Side-chain replacements in an antibody Fv against a DUF4304 protein

The target was a DUF4304 domain-containing protein from Streptosporangiaceae.

Target sequence: MGDDDFGHLKRLVSELGSMGLHARLVRNQSGRPYVRVINPKATSLSEHVMCRSEDYYWWSWGEPMHTTQDPAGAATKVARVLAAVGE

Starting Fv, with heavy (HC) and light (LC) chains each numbered sequentially: VH: QVQLVQSGAEVKKPGSSVKVSCKASGGTFSDFVIGWVRQAPGQGLEWVGSVYPIDGTTNYARKFQGRVTITADKSSNIAYMELTSLRFEDTAVYYCARMYQKEDGNVIEESEGSYEVWGQGTTVTVSS VL: QSALTQPPSASGSPGQSVTISCTGTYNDVEDYNLVSWYQQHAGKVPKLMIFETSKRPSGVPDRFSGSKSGNTASLTVSGLQAEDEADYYCSSYEGFSGYYVFGGGTKLTVL

This is the structural model for those sequences.
Amino acid sequence: MGDDDFGHLKRLVSELGSMGLHARLVRNQSGRPYVRVINPKATSLSEHVMCRSEDYYWWSWGEPMHTTQDPAGAATKVARVLAAVGE
Amino acid sequence: QVQLVQSGAEVKKPGSSVKVSCKASGGTFSDFVIGWVRQAPGQGLEWVGSVYPIDGTTNYARKFQGRVTITADKSSNIAYMELTSLRFEDTAVYYCARMYQKEDGNVIEESEGSYEVWGQGTTVTVSS
Amino acid sequence: QSALTQPPSASGSPGQSVTISCTGTYNDVEDYNLVSWYQQHAGKVPKLMIFETSKRPSGVPDRFSGSKSGNTASLTVSGLQAEDEADYYCSSYEGFSGYYVFGGGTKLTVL
């Protein structure tokens, strides 16, 4: 888990914030970083997003989500899951 | 400058319940994880649990699962910890604390379990 | 008994360095276990001295330093002063329980 993972998550947080979602870059006490994202208009709708050294963003349930080369596209996917865009 | 102000001391009988409040003043509350830590007389610090006021998500230490309820009221900037079925060994000072955050550019970073701002503590005494 | 083990006491003379250890039961092959350190003077609320293993909050003197090797974190107090006499607690994430835990505490005495 290198600095590249942290940087990819930081870019994702920035994109999520620009879409009006509540997003934080969290470093847990085990040192593993993740993004906590919440739809501020429906706060029961939240997700955690991770990044592994496989160049992908990952859902917290272990499914690959999107390439880290496209953080804006990843943010769009998160927004759809949280019903924040077009819903 | 943010301060966490807790409710006053409580004297309770065994088997009863106590609800301690923690109010932020001089700053924001709802964007931070709020933790609860207790300290029995002459003993060390013991984590009780936490709440994230934005979505109400809680985590409880296994020891307290089933007896503790931690809540937050976003509109009033107050968090609560309720402990039920009180025992003599629940006599302690109960602290609330706010998790560390850092702004780095336009991104807010958090460090889990790193409590920077502490309330003054609430003494709960369980006696018959 | 805490999952984080600290010595119950430590001591040093003014001007010396003292190191307090905090040892966890488990260690991953990756170095992601972050440790916080708290200082508590008698009758006072805890104060965060170190977070993320080695970082100091604003206002904490640089004579307080933190480090980690394997499953043992260390708080080092250099240039020991009388005011450093206090209880010191480490805290971290306990991997099997999934909870935040405190070490049992170390009473630092300045001789």
């Amino acid at each position: 888990m290198g600095d590249d993972d942290f940087g990819h998550l930081k870019r994702l947080v920035s994109e999520l914030g620009s879409m009006g979602l509540h997003a934080r870059l969290v470093r847990n006490q085990s040192g593993r970083p993740y993004v906590r994202v919440i739809n501020p208009k429906a706060t029961s709708l939240s997700e955690h997003v991770m990044c592994r050294s496989e160049d992908y963003y990952w859902w917290s349930w272990g499914e690959p989500m999107h390439t880290t080369q496209d953080p804006a596209g990843a943010a769009t996917k998160v927004a759809r899951v949280l019903a924040a865009v077009g819903e | 400058q943010v301060q966490l102000v807790q409710s006053g001391a409580e004297v309770k009988k065994p088997g009863s319940s106590v609800k301690v409040s923690c109010k932020a003043s001089g700053g924001t509350f709802s964007d931070f994880v709020i933790g609860w830590v207790r300290q029995a007389p002459g003993q060390g610090l013991e984590w009780v649990g936490s709440v994230y006021p934005i979505d109400g998500t809680t985590n409880y230490a296994r020891k307290f699962q089933g007896r503790v309820t931690i809540t937050a009221d976003k509109s009033s900037n107050i968090a609560y910890m309720e402990l039920t079925s009180l025992r003599f060994e629940d006599t302690a000072v109960y602290y609330c604390a706010r998790m560390y955050q850092k702004e780095d550019g336009n991104v807010i970073e958090e460090s889990e379990g790193s409590y920077e701002v502490w309330g003054q503590g609430t003494t709960v005494t369980v006696s018959s | 008994q805490s999952a984080l083990t600290q010595p119950p006491s430590a001591s040093g003379s003014p001007g010396q360095s003292v190191t307090i250890s905090c040892t966890g039961t488990y260690n991953d092959v990756e170095d992601y276990n972050l440790v916080s350190w708290y200082q508590q003077h008698a009758g006072k609320v805890p104060k965060l001295m170190i977070f993320e293993t080695s970082k100091r909050p604003s206002g904490v003197p640089d004579r307080f330093s933190g480090s980690k090797s394997g499953n043992t974190a260390s708080l080092t107090v250099s240039g020991l002063q009388a005011e450093d006499e206090a209880d010191y607690y480490c805290s971290s994430y306990e991997g099997f329980s999934g909870y935040y835990v405190f070490g049992g505490g170390t009473k630092l005495t300045v001789l």

All structures and changes in binding described here were computed, and none was measured.

Step 1 changed LC Phe96 to Tyr and LC Ser97 to Gly in CDR-L3, and predicted affinity was higher. Neither position touched the target steadily, before or after. Elsewhere, HC Glu110 gained a salt bridge to target Arg24, and LC Tyr32 lost its packing against target Ser30. The benefit may have been indirect and could not be assigned to either replacement. Both were kept in the template, the design on which the next step was built.

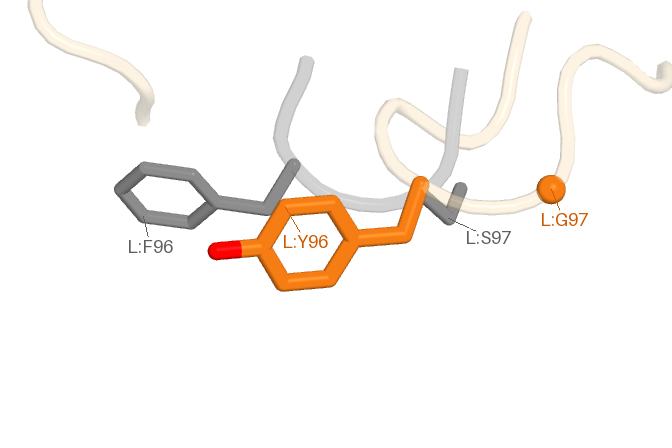
LC Phe96 to Tyr and LC Ser97 to Gly, with old side chains gray and new ones orange; target residues, otherwise blue, were too distant to draw. These views use one predicted model apiece and draw its polar contacts as dashes; a bond that most other predictions lack is treated as absent in the text.

In step 2, LC Glu52 to Lys in CDR-L2 gave a large predicted loss. The glutamate had formed a salt bridge with Arg27 on a target strand, and the variant could not be placed reliably on the target. Reversing the charge probably turned an attraction into a repulsion. The template kept the glutamate.

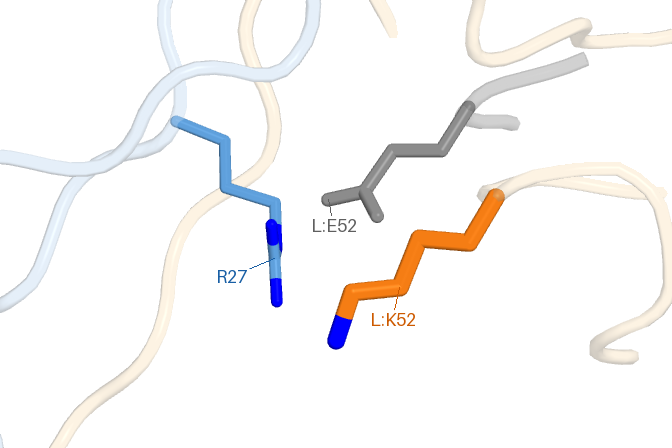
LC Glu52 to Lys, with target Arg27.

Step 3, LC Glu30 to Arg in CDR-L1, left computed binding about the same. Neither side chain made a lasting contact with the target, which probably explained why this charge reversal was tolerated. It was not carried forward.

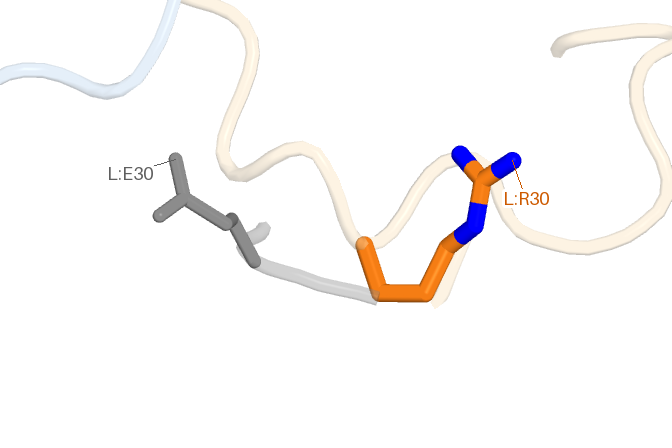
LC Glu30 to Arg, with the old binder overlaid on the new pose and no target residue near enough to draw.

With HC Asp104 to Pro in CDR-H3, step 4 ranked far lower than the template and was dropped. The aspartate had made a salt bridge to Lys10 on the target helix, and the variant had no dependable binding pose. Proline removes the charge and restricts the backbone, and either effect could have unsettled the loop.

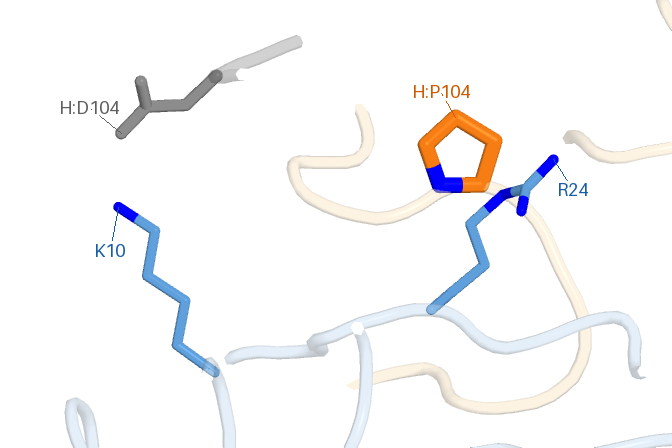
HC Asp104 to Pro, overlaid on the earlier pose with target Lys10 and Arg24.

Step 5 combined HC Val107 to Leu and HC Ser111 to Thr in CDR-H3, and computed binding went down sharply. The valine had nestled among target Lys10, Val13, Ser14 and Leu25, where helix meets strand, while the serine only grazed target Arg27. No convincing complex emerged. Leucine may have been too long for that niche, though threonine could also have contributed. Neither was kept.

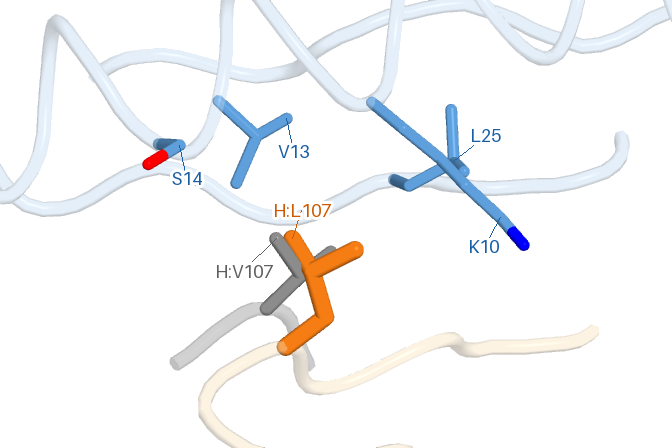
HC Val107 to Leu, with target Lys10, Val13, Ser14 and Leu25.

Step 6, HC Glu110 to Val in CDR-H3, scored far below the template and was discarded. The glutamate had formed salt bridges with target Arg24 and Arg36 and lain against target Val26, while its backbone hydrogen-bonded to that of target Leu25 and Arg27. The variant's placement was uncertain. A short, uncharged side chain cannot pair with either arginine, so the replacement probably removed a central anchor.

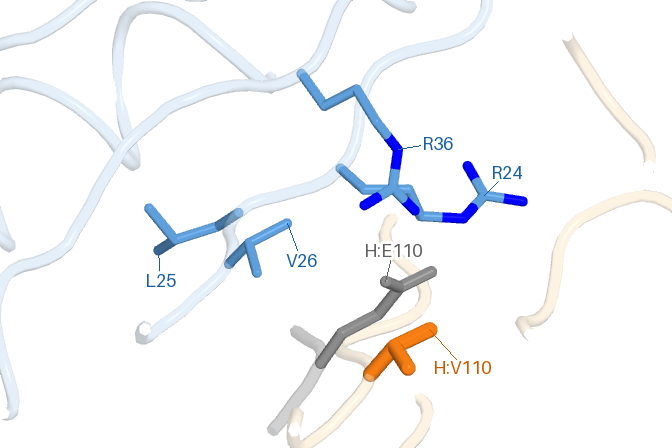
HC Glu110 to Val, overlaid on the earlier pose with target Arg24, Leu25, Val26 and Arg36.

For step 7, HC Ile108 to Tyr in CDR-H3 and LC Tyr93 to Leu in CDR-L3, predicted affinity was lower. HC Tyr108 retained the packing against target Arg24 and the backbone hydrogen bond to target Leu25, and LC Leu93 still rested on target Gln29. The contacts did not explain the loss, and the template stood.

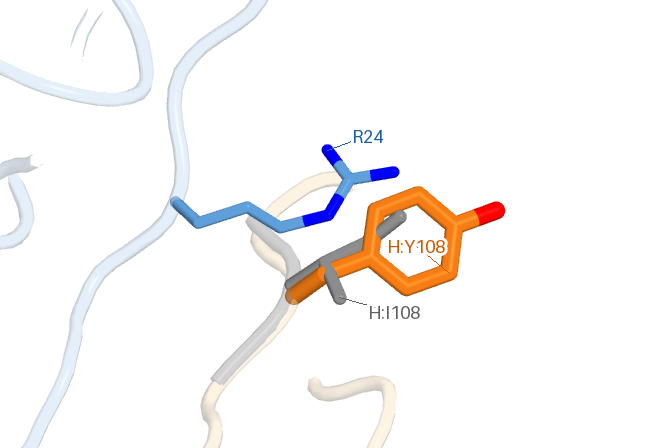
HC Ile108 to Tyr, with target Arg24.

Step 8 changed LC Tyr93 to Lys alone, and the predicted loss was large. The tyrosine had packed against Gln29 in a target loop, whereas lysine hardly reached it. Poorer packing may have been compounded by adding positive charge toward an arginine-rich surface. The replacement was set aside.

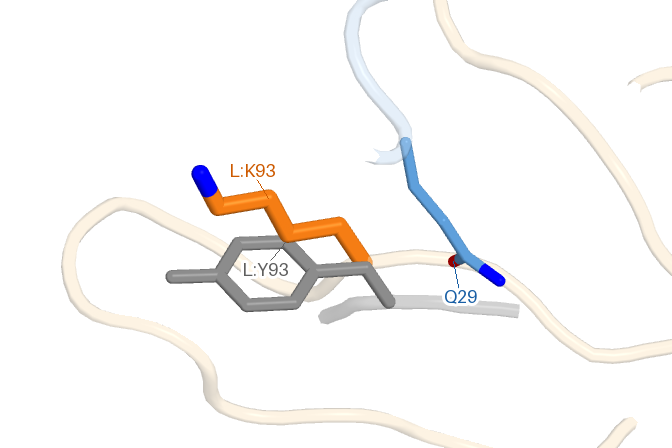
LC Tyr93 to Lys, with target Gln29.

Step 9 paired HC Ile54 to Lys in CDR-H2 with HC Glu109 to Ile in CDR-H3, and ranked much lower. HC Lys54 still lay against target His22 and Ile38, and HC Ile109 against target Phe6 and Leu25, but the glutamate's salt bridge to target Lys10 was gone. HC Glu110 also lost its bridge to target Arg24, and target Thr43 exchanged packing with HC Asp55 for a hydrogen bond with HC Lys74. Both replacements made the binder more positive, which plausibly suited this basic site poorly. Neither entered the template.

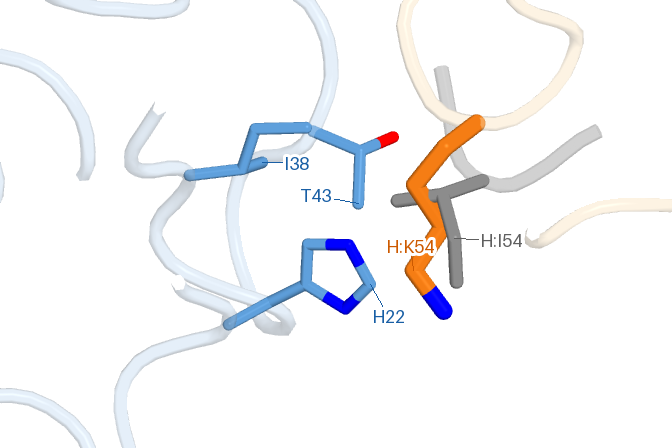
HC Ile54 to Lys, with target His22, Ile38 and Thr43.

In step 10, HC Tyr52 to Arg and HC Ile54 to Val in CDR-H2 sent computed binding far down. The tyrosine had hydrogen-bonded to target His22 and Arg36, and both original residues had packed against target Ile38. No reliable pose was found. An arginine facing target Arg36 was a likely problem, but its effect was not separated from that of the smaller valine. Both were dropped.

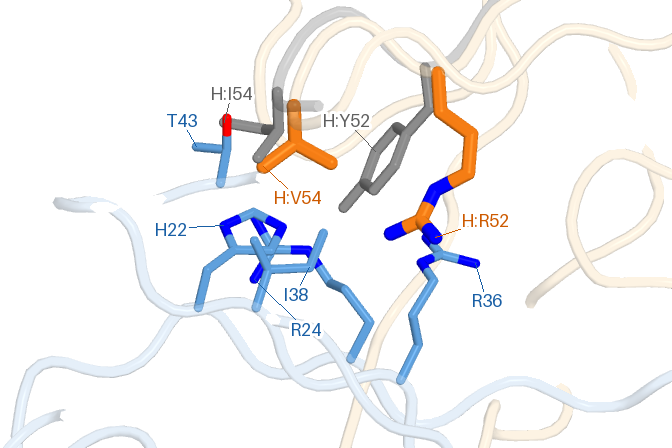
HC Tyr52 to Arg and HC Ile54 to Val, overlaid on the earlier pose with target His22, Arg24, Arg36, Ile38 and Thr43.

Step 11, HC Ile108 to Leu with LC Leu34 to Ile in CDR-L1, scored far below the template and was not kept. HC Ile108 had lain along target Arg24 and Leu25. LC Leu34 had contacted target Arg27, Gln29 and Gly31, bonding backbone to backbone with the glutamine. The modelled complex became uncertain although only side-chain branching had changed, suggesting that shape mattered at one or both positions.

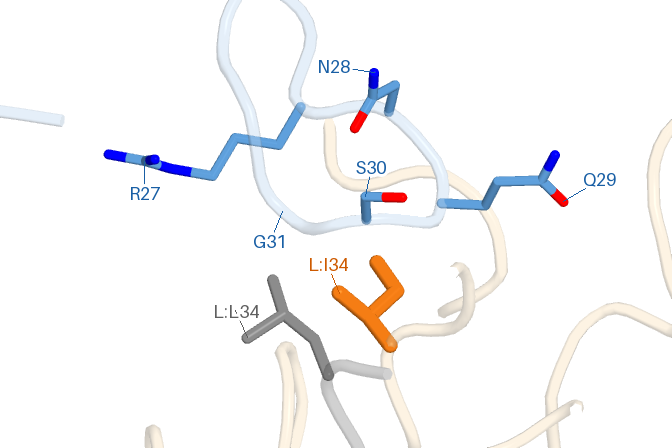
LC Leu34 to Ile, with the target stretch from Arg27 to Gly31.

Step 12 changed HC Asp31 to Tyr in CDR-H1 and HC Asp104 to Arg, and predicted affinity was much lower. The aspartates had formed salt bridges with target Arg24 and Lys10, respectively, and the variant could not be positioned with confidence. Removing both acids and setting an arginine near the lysine probably spoiled the charge match, in unknown shares. The template was unchanged.

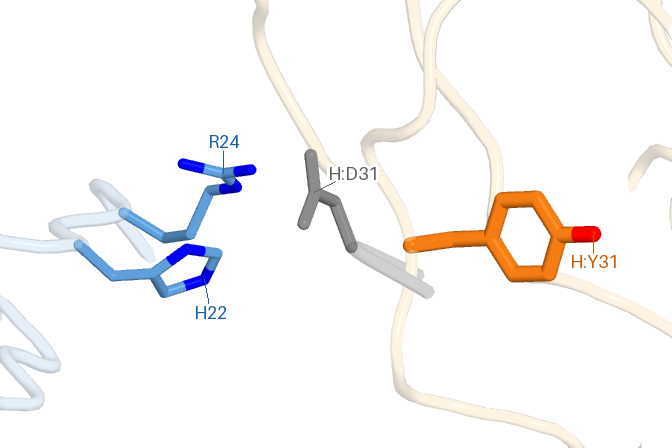
HC Asp31 to Tyr, overlaid on the earlier pose with target His22 and Arg24.

In step 13, LC Tyr32 to Asn in CDR-L1 and LC Tyr93 to Ser brought a predicted gain. LC Tyr32 had only brushed target Gln29 and Ser30, and the asparagine made no persistent contact. LC Ser93 still packed against target Gln29, so that contact did not require a ring. Less bulk may have eased the fit of the target loop, though no new contact accounted for the gain. The pair joined the template, with neither tested alone.

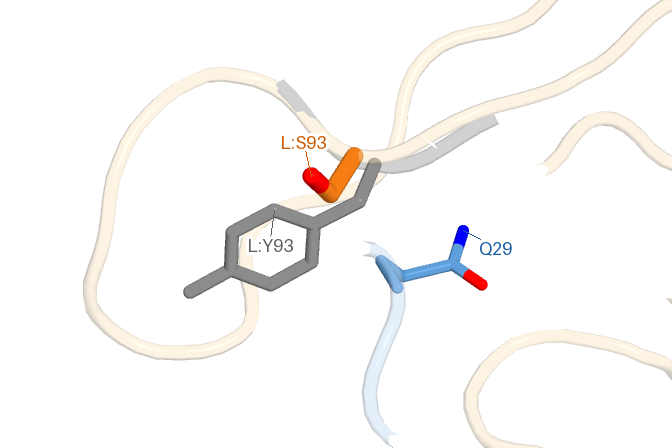
LC Tyr93 to Ser, with target Gln29.

Step 14, HC Asp104 to Asn with LC Leu34 to Glu, ranked lower than the new template and was left out. The asparagine lost the salt bridge to target Lys10 and scarcely touched it. LC Glu34 kept the backbone bond to target Gln29 and the packing against target Gln29 and Gly31. The missing charge pair was a plausible cause, but a cost from the glutamate could not be excluded.

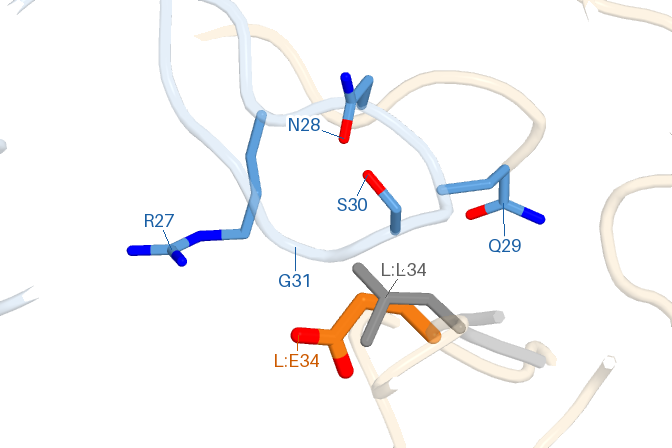
LC Leu34 to Glu, with the target stretch from Arg27 to Gly31.

Step 15 changed HC Asp55 to Ala in CDR-H2 and HC Glu109 to Gly, for a large predicted loss. The aspartate had rested against target Ile38 and the glutamate against target Phe6 and Leu25. No trustworthy pose remained. Trimming these side chains probably removed packing, and glycine may also have loosened CDR-H3. Both original residues stayed.

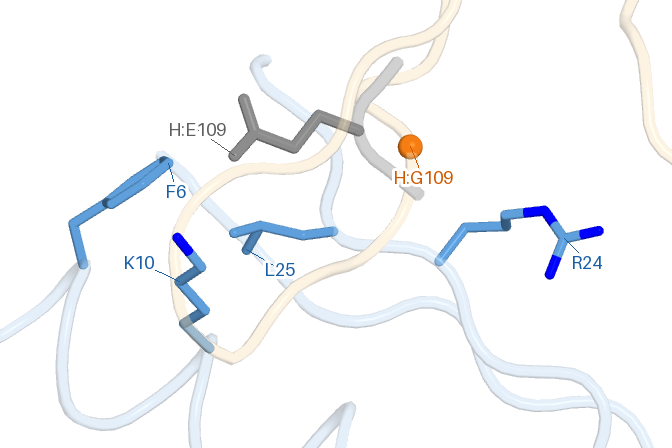
HC Glu109 to Gly, overlaid on the earlier pose with target Phe6, Lys10, Arg24 and Leu25.

With HC Glu116 to Asp in CDR-H3, step 16 scored above the template and was adopted. Neither acid contacted the target steadily, but target Ser30 gained a hydrogen bond with LC Asn33 and packing with LC Leu34. The shorter side chain may have acted indirectly, adjusting how the light chain met the target loop.

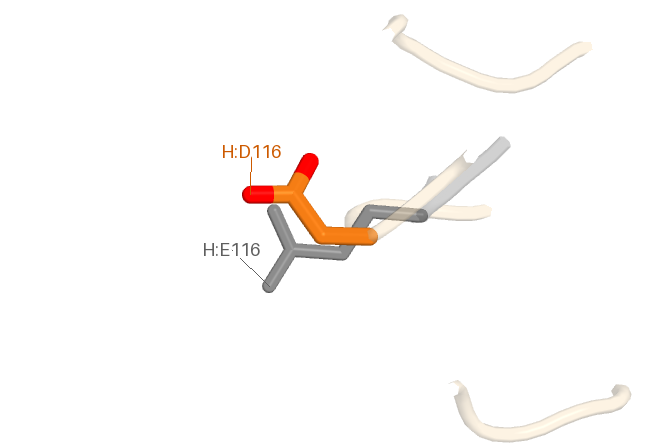
HC Glu116 to Asp, with no target residue near enough to draw.

The best design carried LC Tyr32 to Asn, LC Tyr93 to Ser, LC Phe96 to Tyr, LC Ser97 to Gly and HC Glu116 to Asp. It ranked far higher than the start, and its interface was predicted with confidence.

Final sequence: VH: QVQLVQSGAEVKKPGSSVKVSCKASGGTFSDFVIGWVRQAPGQGLEWVGSVYPIDGTTNYARKFQGRVTITADKSSNIAYMELTSLRFEDTAVYYCARMYQKEDGNVIEESEGSYDVWGQGTTVTVSS VL: QSALTQPPSASGSPGQSVTISCTGTYNDVEDNNLVSWYQQHAGKVPKLMIFETSKRPSGVPDRFSGSKSGNTASLTVSGLQAEDEADYYCSSSEGYGGYYVFGGGTKLTVL

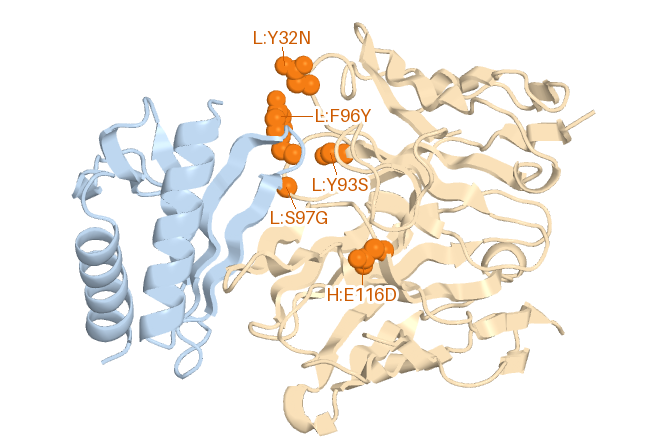
The final complex, with the target pale blue, the binder pale orange and side chains that differed from the start as orange spheres.

Overall, the predictions favored a binder that ran CDR-H3 along the target strand, with HC Ile108, Glu110 and Glu112 bonding to the backbone of target Leu25 and Arg27. They also favored acids opposite the basic residues: HC Glu110 for target Arg24 and Arg36, LC Glu52 for target Arg27, and HC Asp104 for target Lys10. Paired replacements gave less direct support for keeping the acids HC Asp31 and Glu109, the hydrogen-bonding aromatic HC Tyr52, and the hydrophobic shapes of HC Ile54, HC Val107, HC Ile108 and LC Leu34.

The changes to avoid, by these predictions, were adding positive charge at the interface, removing salt bridges and reshaping closely packed side chains. The predicted gains came from the margins, through a pair of smaller polar residues near target Gln29 and modest replacements at positions with no steady target contact.